# Fitting an antibody to the loops of a DUF1330 protein

A glutamate sits just past a pair of glycines, in a loop of a DUF1330 domain-containing protein from Pseudomonadota. Its negative charge faces the binder studied here, an antibody Fv, at a site that also includes arginines and exposed backbone.

Target sequence: MSAFLIANVEVTNPEQYKQYQEFSSIAMKTHNVKVLVRGGETVTLEGNAPLRTVVMEFDTLEQAQAFHDSEEYRRARQAREGAANMTMYVVQGL

Starting antibody: VH: QITLKESGPTLVKPTQTLTLTCTFSGFDLDDDMWTVSWIRQPPGKALEWLASINFRDYKSNNPSLKSRLTVTKDTSKNQVVLTMTNMDPVDTATYYCARSDQDDGYYNAFDIWGQGTLVTVSS VL: DIQMTQSPSSLSTSVGDRVTITCRASQDINKRLAWYQQKPGKAPKLLIYAAKYLQSGVASRFSGSGSGTDFTFTISSLQPEDVATYFCQQLNGFPRTFGQGTKLEIK

Antibody residues carry the prefix HC or LC for heavy or light chain, and residues without a prefix are the target's. Numbering is sequential along each chain. All structures are computed rather than measured, as is every verdict on whether a change strengthens binding, weakens it or leaves it alone.

At the start, the glutamate, E41, forms a salt bridge with LC R96. The heavy chain's third binding loop, CDR-H3, reaches R38 and R52, while the light chain lies along the loop from T42 to L51.

## The heavy chain around E41 and R38

The first candidate is HC S60R, in CDR-H2, and predicted binding is stronger. The serine has no lasting contact with the target, whereas the long, positive arginine reaches E41 and forms a salt bridge. This design becomes the current lead.

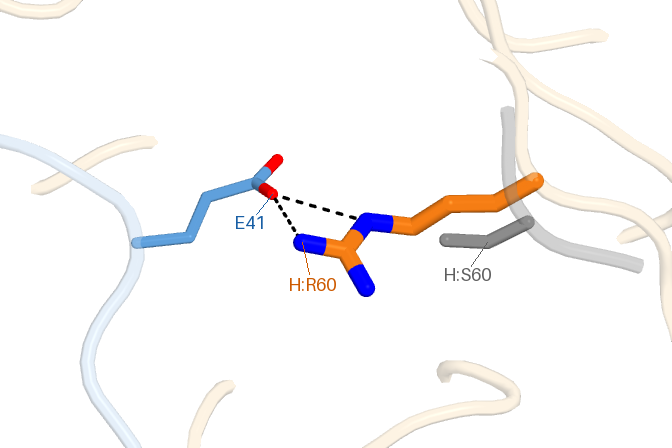
HC S60R beside target E41, with the old side chain in gray, the new one in orange and the target in blue. Throughout, dashed lines are the polar contacts of just the one model drawn; a bond that most other predictions lack is treated as absent in the text.

HC T35H + HC D104S + HC G105P is expected to help. In CDR-H1, histidine hydrogen-bonds to E41 and rests against it, where threonine only grazed it. In CDR-H3, serine removes a negative charge that made little contact, and proline settles against V11 and P14, possibly stiffening the loop too. Their contributions cannot be separated, and all three are carried forward.

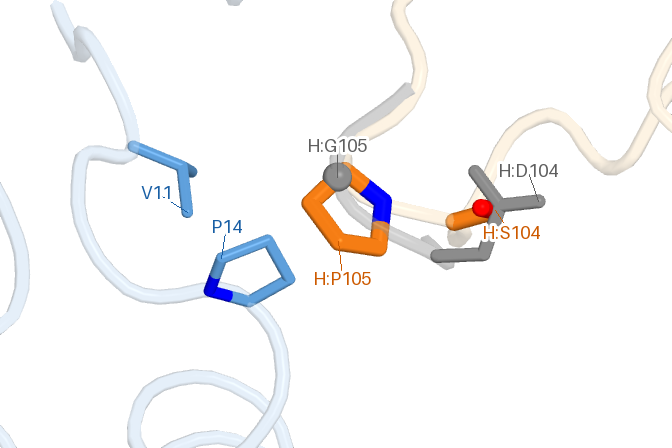
HC G105P and HC D104S with target V11 and P14.

With HC Q102E + LC K31R + LC G93N, predicted binding is far weaker. Glutamate lacks glutamine's donor group and loses the hydrogen bond to the R38 backbone. LC R31 gains a salt bridge to E10 and LC N93 meets V43, but neighbouring LC N92 loses its packing and backbone hydrogen bond at T44. The losses seem to outweigh the gains, and the current lead stays.

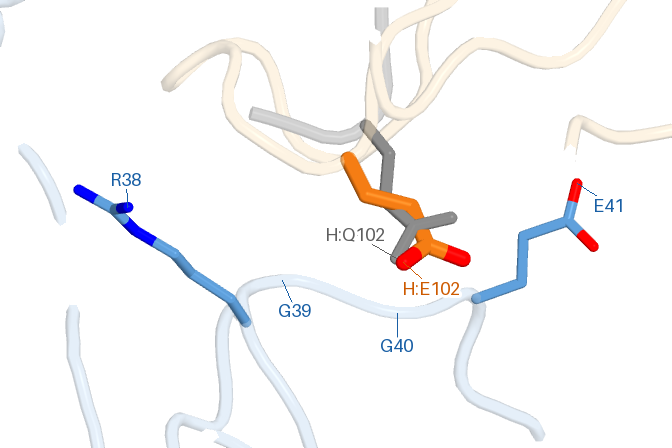
HC Q102E with target R38, G39, G40 and E41.

HC M33L + HC H35T + HC Y106T is predicted to bind more tightly. Leucine lies against R38 as methionine did. Restoring HC T35 gives up the hydrogen bond to E41, and HC T106 drops tyrosine's contact with P14. Elsewhere, LC N30 switches its hydrogen bond from the A49 backbone to N48, and LC R96 loses its salt bridge. These contacts do not explain the gain, but the candidate becomes the current lead.

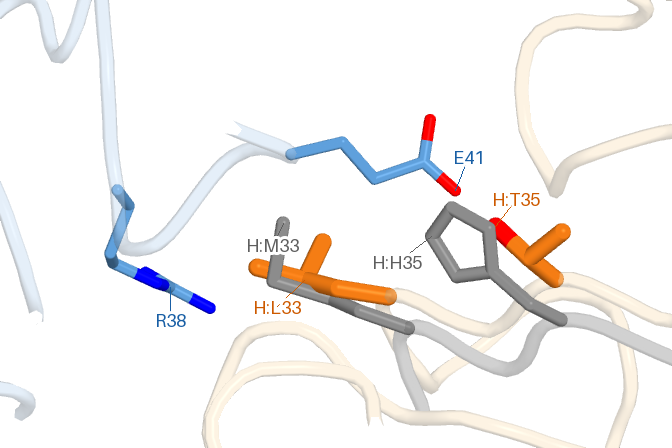
HC M33L and HC H35T with target R38 and E41.

## CDR-H3 and the light-chain loops

For HC D103Y + LC K31Y + LC N92I, predicted binding is much weaker. The complex cannot be modelled reliably, so the new contacts are unknown. Tyrosine cannot supply the charge that pairs HC D103 with R38 and R52, and isoleucine lacks the amide that LC N92 presents to T44. Either loss could matter.

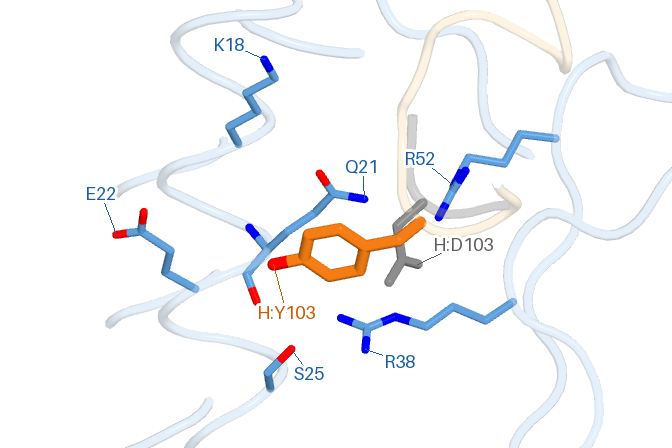
HC D103Y with target residues including Q21, R38 and R52.

HC L33F + HC S104T + LC N92T is far inferior by the score. Phenylalanine still leans on R38, and HC position 104 stays clear of the target. The clearest difference is in CDR-L3, where threonine only brushes T42 through T44 and loses asparagine's hydrogen bonds. This candidate alone cannot assign the blame, and it is dropped.

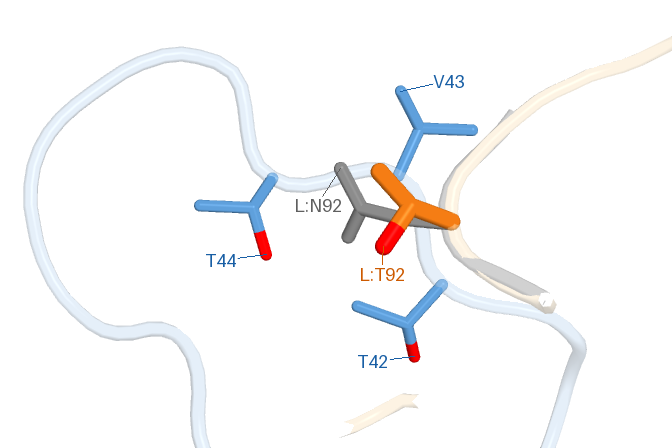
LC N92T with target T42, V43 and T44.

LC Y53Q, in CDR-L2, leaves predicted binding about the same. Tyrosine lies against E10 and hydrogen-bonds to it, while glutamine makes no persistent contact. That interaction apparently adds little, though the current lead keeps its tyrosine.

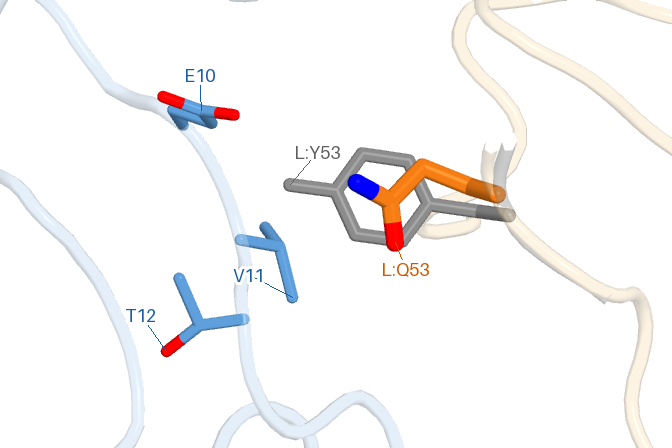
LC Y53Q with target E10, V11 and T12.

Next comes HC Y107N, in CDR-H3, which is expected to make little difference. Tyrosine hydrogen-bonds to the V11 backbone and covers L51 and R52, whereas asparagine merely skims L51. LC R32 also shifts a backbone hydrogen bond from L51 to A49. The contacts leave this tolerance unexplained, and the change is not kept.

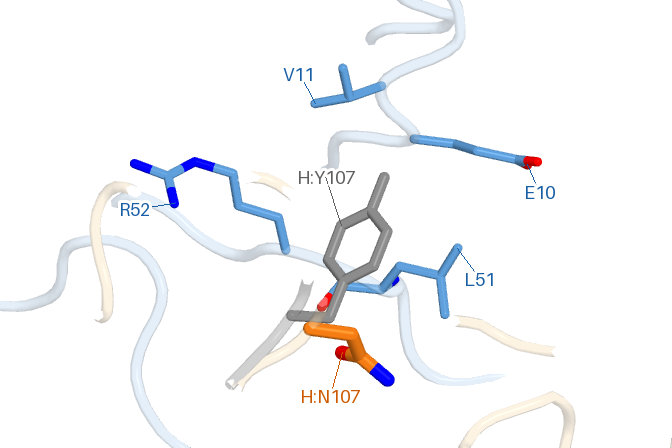
HC Y107N with target E10, V11, L51 and R52.

## Along the loop from G39 to L51

HC R60N + LC N30Y + LC N92H is predicted to bind much more weakly. Short, neutral HC N60 gives up the salt bridge to E41. LC Y30 trades a hydrogen bond for packing against N48 and L51, and LC H92 retains only part of the hold on T44. Given the earlier benefit of arginine alone, the missing salt bridge probably contributes. The current lead stands.

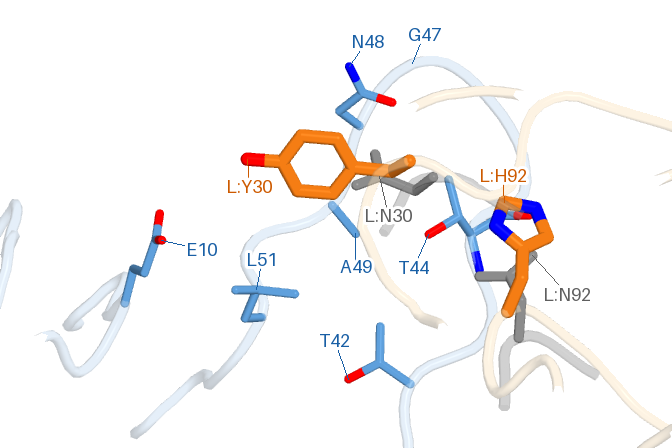
LC N92H and LC N30Y with target residues including T44, N48 and L51.

On its own, HC N108Y is expected to hurt badly. This CDR-H3 asparagine hydrogen-bonds to the G39 backbone and sits against E41. Tyrosine instead reaches the T42 backbone and L51, while HC R60 loses its salt bridge and HC Y107 leaves V11 and L51 for E41. The larger ring appears to disturb the surrounding interface, and asparagine stays.

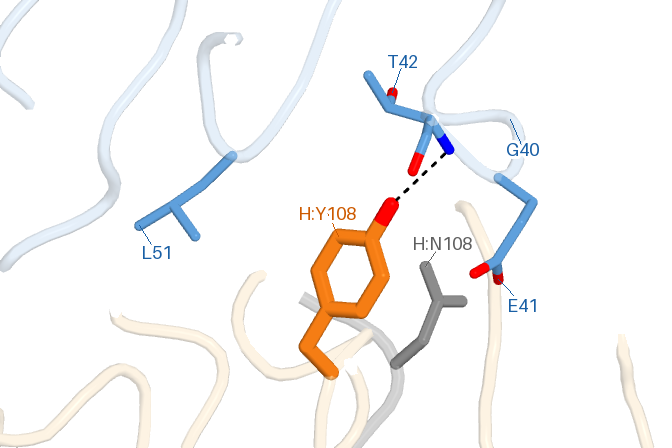
HC N108Y with target G40, E41, T42 and L51, the old binder laid onto the new pose.

Predicted binding is far weaker for HC S104D + HC P105G + LC L91S. The heavy-chain changes restore the starting residues, removing proline's snug fit against V11 and P14. LC position 91 hardly meets T42 either way. The HC R60 salt bridge and the HC N108 hydrogen bond also disappear, perhaps because a looser CDR-H3 seats the antibody differently. None of these changes is retained.

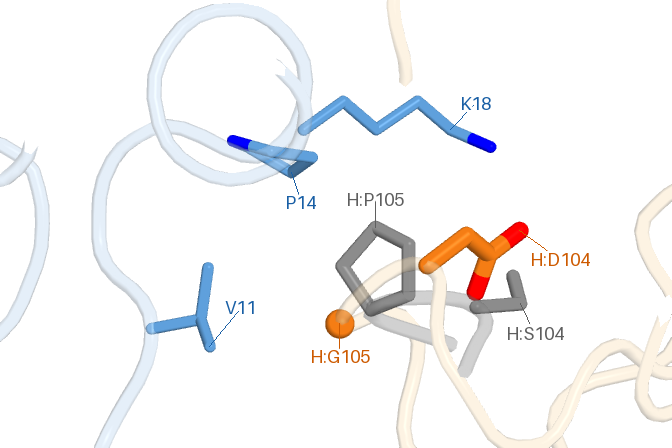
HC P105G and HC S104D with target V11, P14 and K18.

LC N92T, now alone, is predicted to bind more weakly and is set aside. Asparagine fits against V43 and T44 and hydrogen-bonds to the backbone and side chain of T44. The shorter, branched threonine seems unable to reach as well. The penalty is smaller than when it came with HC L33F + HC S104T, suggesting that one or both added a cost there.

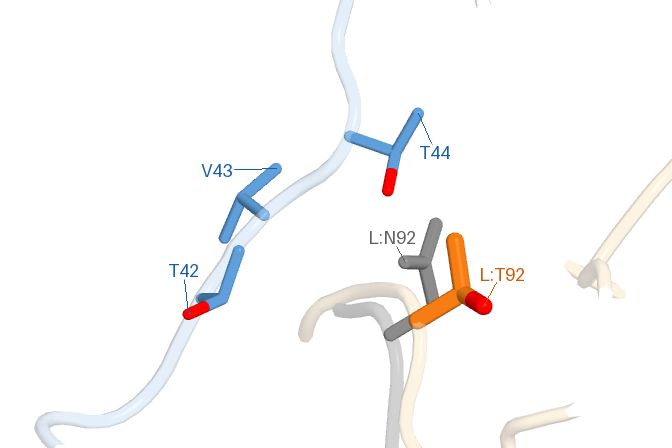
LC N92T beside target T42, V43 and T44.

## Toward the helix and the strand at V11

HC L33W + HC P105Q + LC R32Q is inferior by the score. Tryptophan keeps contact with R38, and HC Q105 still meets V11 and P14 while adding Y17 and a hydrogen bond to Q21. In CDR-L1, LC Q32 bonds to the T42 backbone, giving up arginine's bonds to the P50 and L51 backbone. Losing proline's rigidity or arginine's reach may offset the additions. The current lead remains.

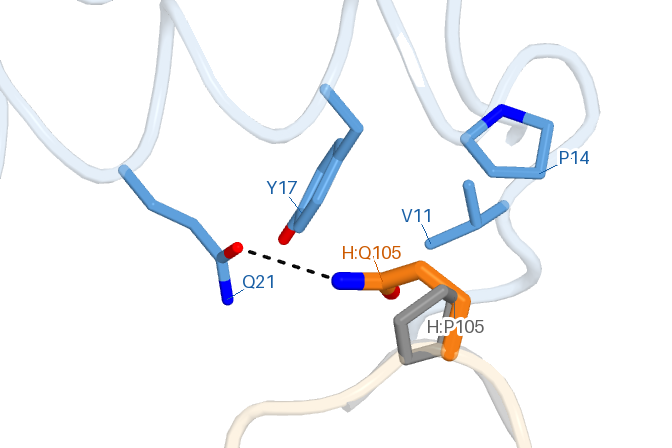
HC P105Q with target V11, P14, Y17 and Q21.

With HC D103E + LC N30D + LC S56G, predicted binding holds about level. Glutamate preserves the salt bridges to R38 and R52, suggesting that charge matters more than length here. LC D30 adds hydrogen bonds to T44 and the A49 backbone, and LC G56 stays off the target. Meanwhile, HC Q102 loses its bond to R38, LC R32 its bond to L51, and LC N92 its bond to the T44 side chain. The changes are not adopted.

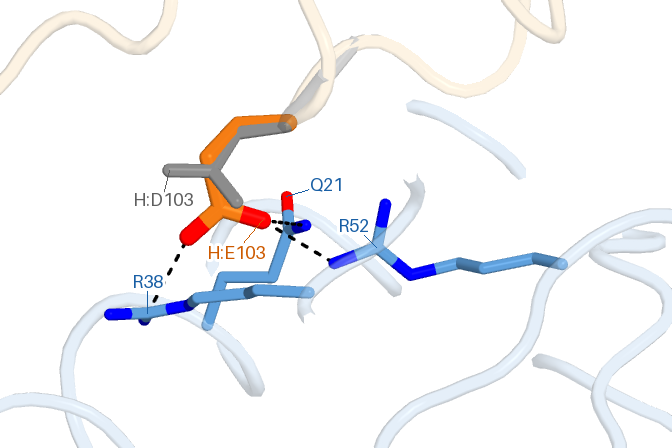
HC D103E with target Q21, R38 and R52.

LC S56H is expected neither to help nor to hurt. Histidine forms a hydrogen bond to E15, where serine had no stable contact. Such a bond at the rim may do little more than replace one with water. Serine stays.

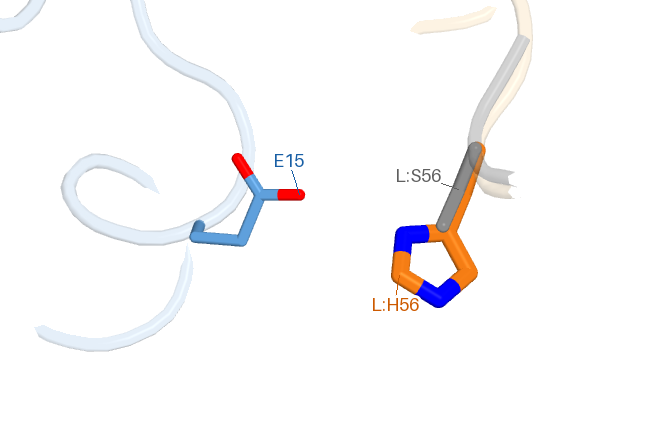
LC S56H with target E15.

HC Y107F is predicted to bind far more weakly and is not kept. Removing the hydroxyl removes the hydrogen bond to the V11 backbone, although the ring nestles among E10, V11, L51 and R52. The lost bond cannot be the whole reason, since asparagine also lacks it and is tolerated. One possibility is that phenylalanine shields polar groups from water without offering them a partner, whereas tyrosine supplies one and asparagine leaves room for water.

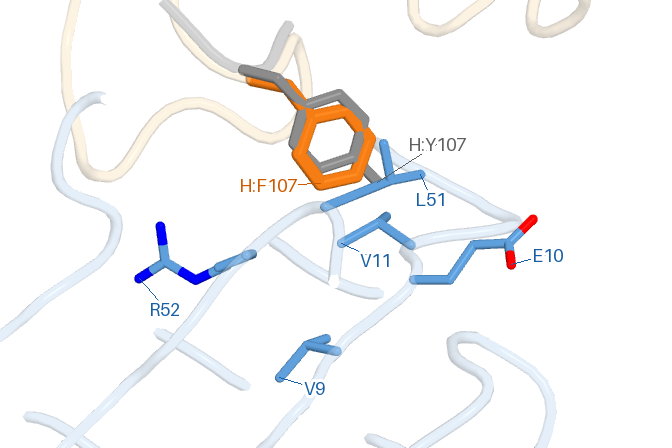
HC Y107F with target V9, E10, V11, L51 and R52.

## The whole interface

The best design is the fourth candidate, which differs from the start by HC M33L + HC S60R + HC D104S + HC G105P + HC Y106T. Its predicted binding is far stronger than the starting antibody's, and its interface is modelled with confidence.

Final antibody: VH: QITLKESGPTLVKPTQTLTLTCTFSGFDLDDDLWTVSWIRQPPGKALEWLASINFRDYKRNNPSLKSRLTVTKDTSKNQVVLTMTNMDPVDTATYYCARSDQDSPTYNAFDIWGQGTLVTVSS VL: DIQMTQSPSSLSTSVGDRVTITCRASQDINKRLAWYQQKPGKAPKLLIYAAKYLQSGVASRFSGSGSGTDFTFTISSLQPEDVATYFCQQLNGFPRTFGQGTKLEIK

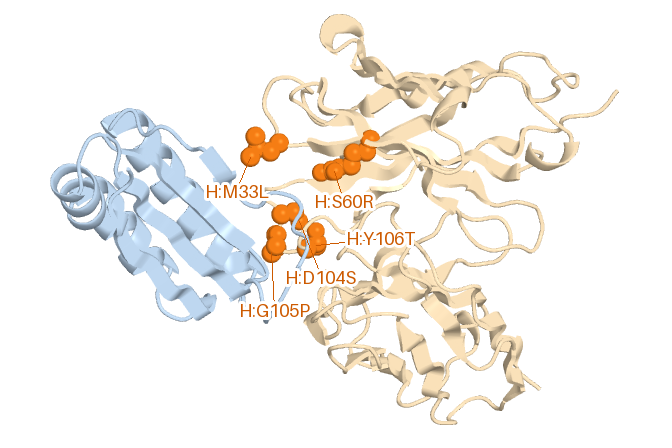
The final complex, with the target in pale blue, the antibody in pale orange and side chains that differ from the start as orange spheres.

The predictions favor a binder that complements this target's charges and hydrogen-bonds to its exposed backbone. Single changes give the clearest evidence: arginine at HC 60 for E41, a compact asparagine at HC 108 beside G39, and asparagine at LC 92 for T44. HC 107 accepts tyrosine or asparagine, both of which carry a polar group.

Combined changes suggest, less firmly, an acid at HC 103 for R38 and R52, glutamine at HC 102, proline at HC 105 against V11 and P14, and arginine at LC 32 along P50 and L51. Contacts from LC 53 and LC 56 appear optional. The predictions argue against a bulky ring at HC 108, a purely nonpolar ring at HC 107 and a short, branched side chain at LC 92.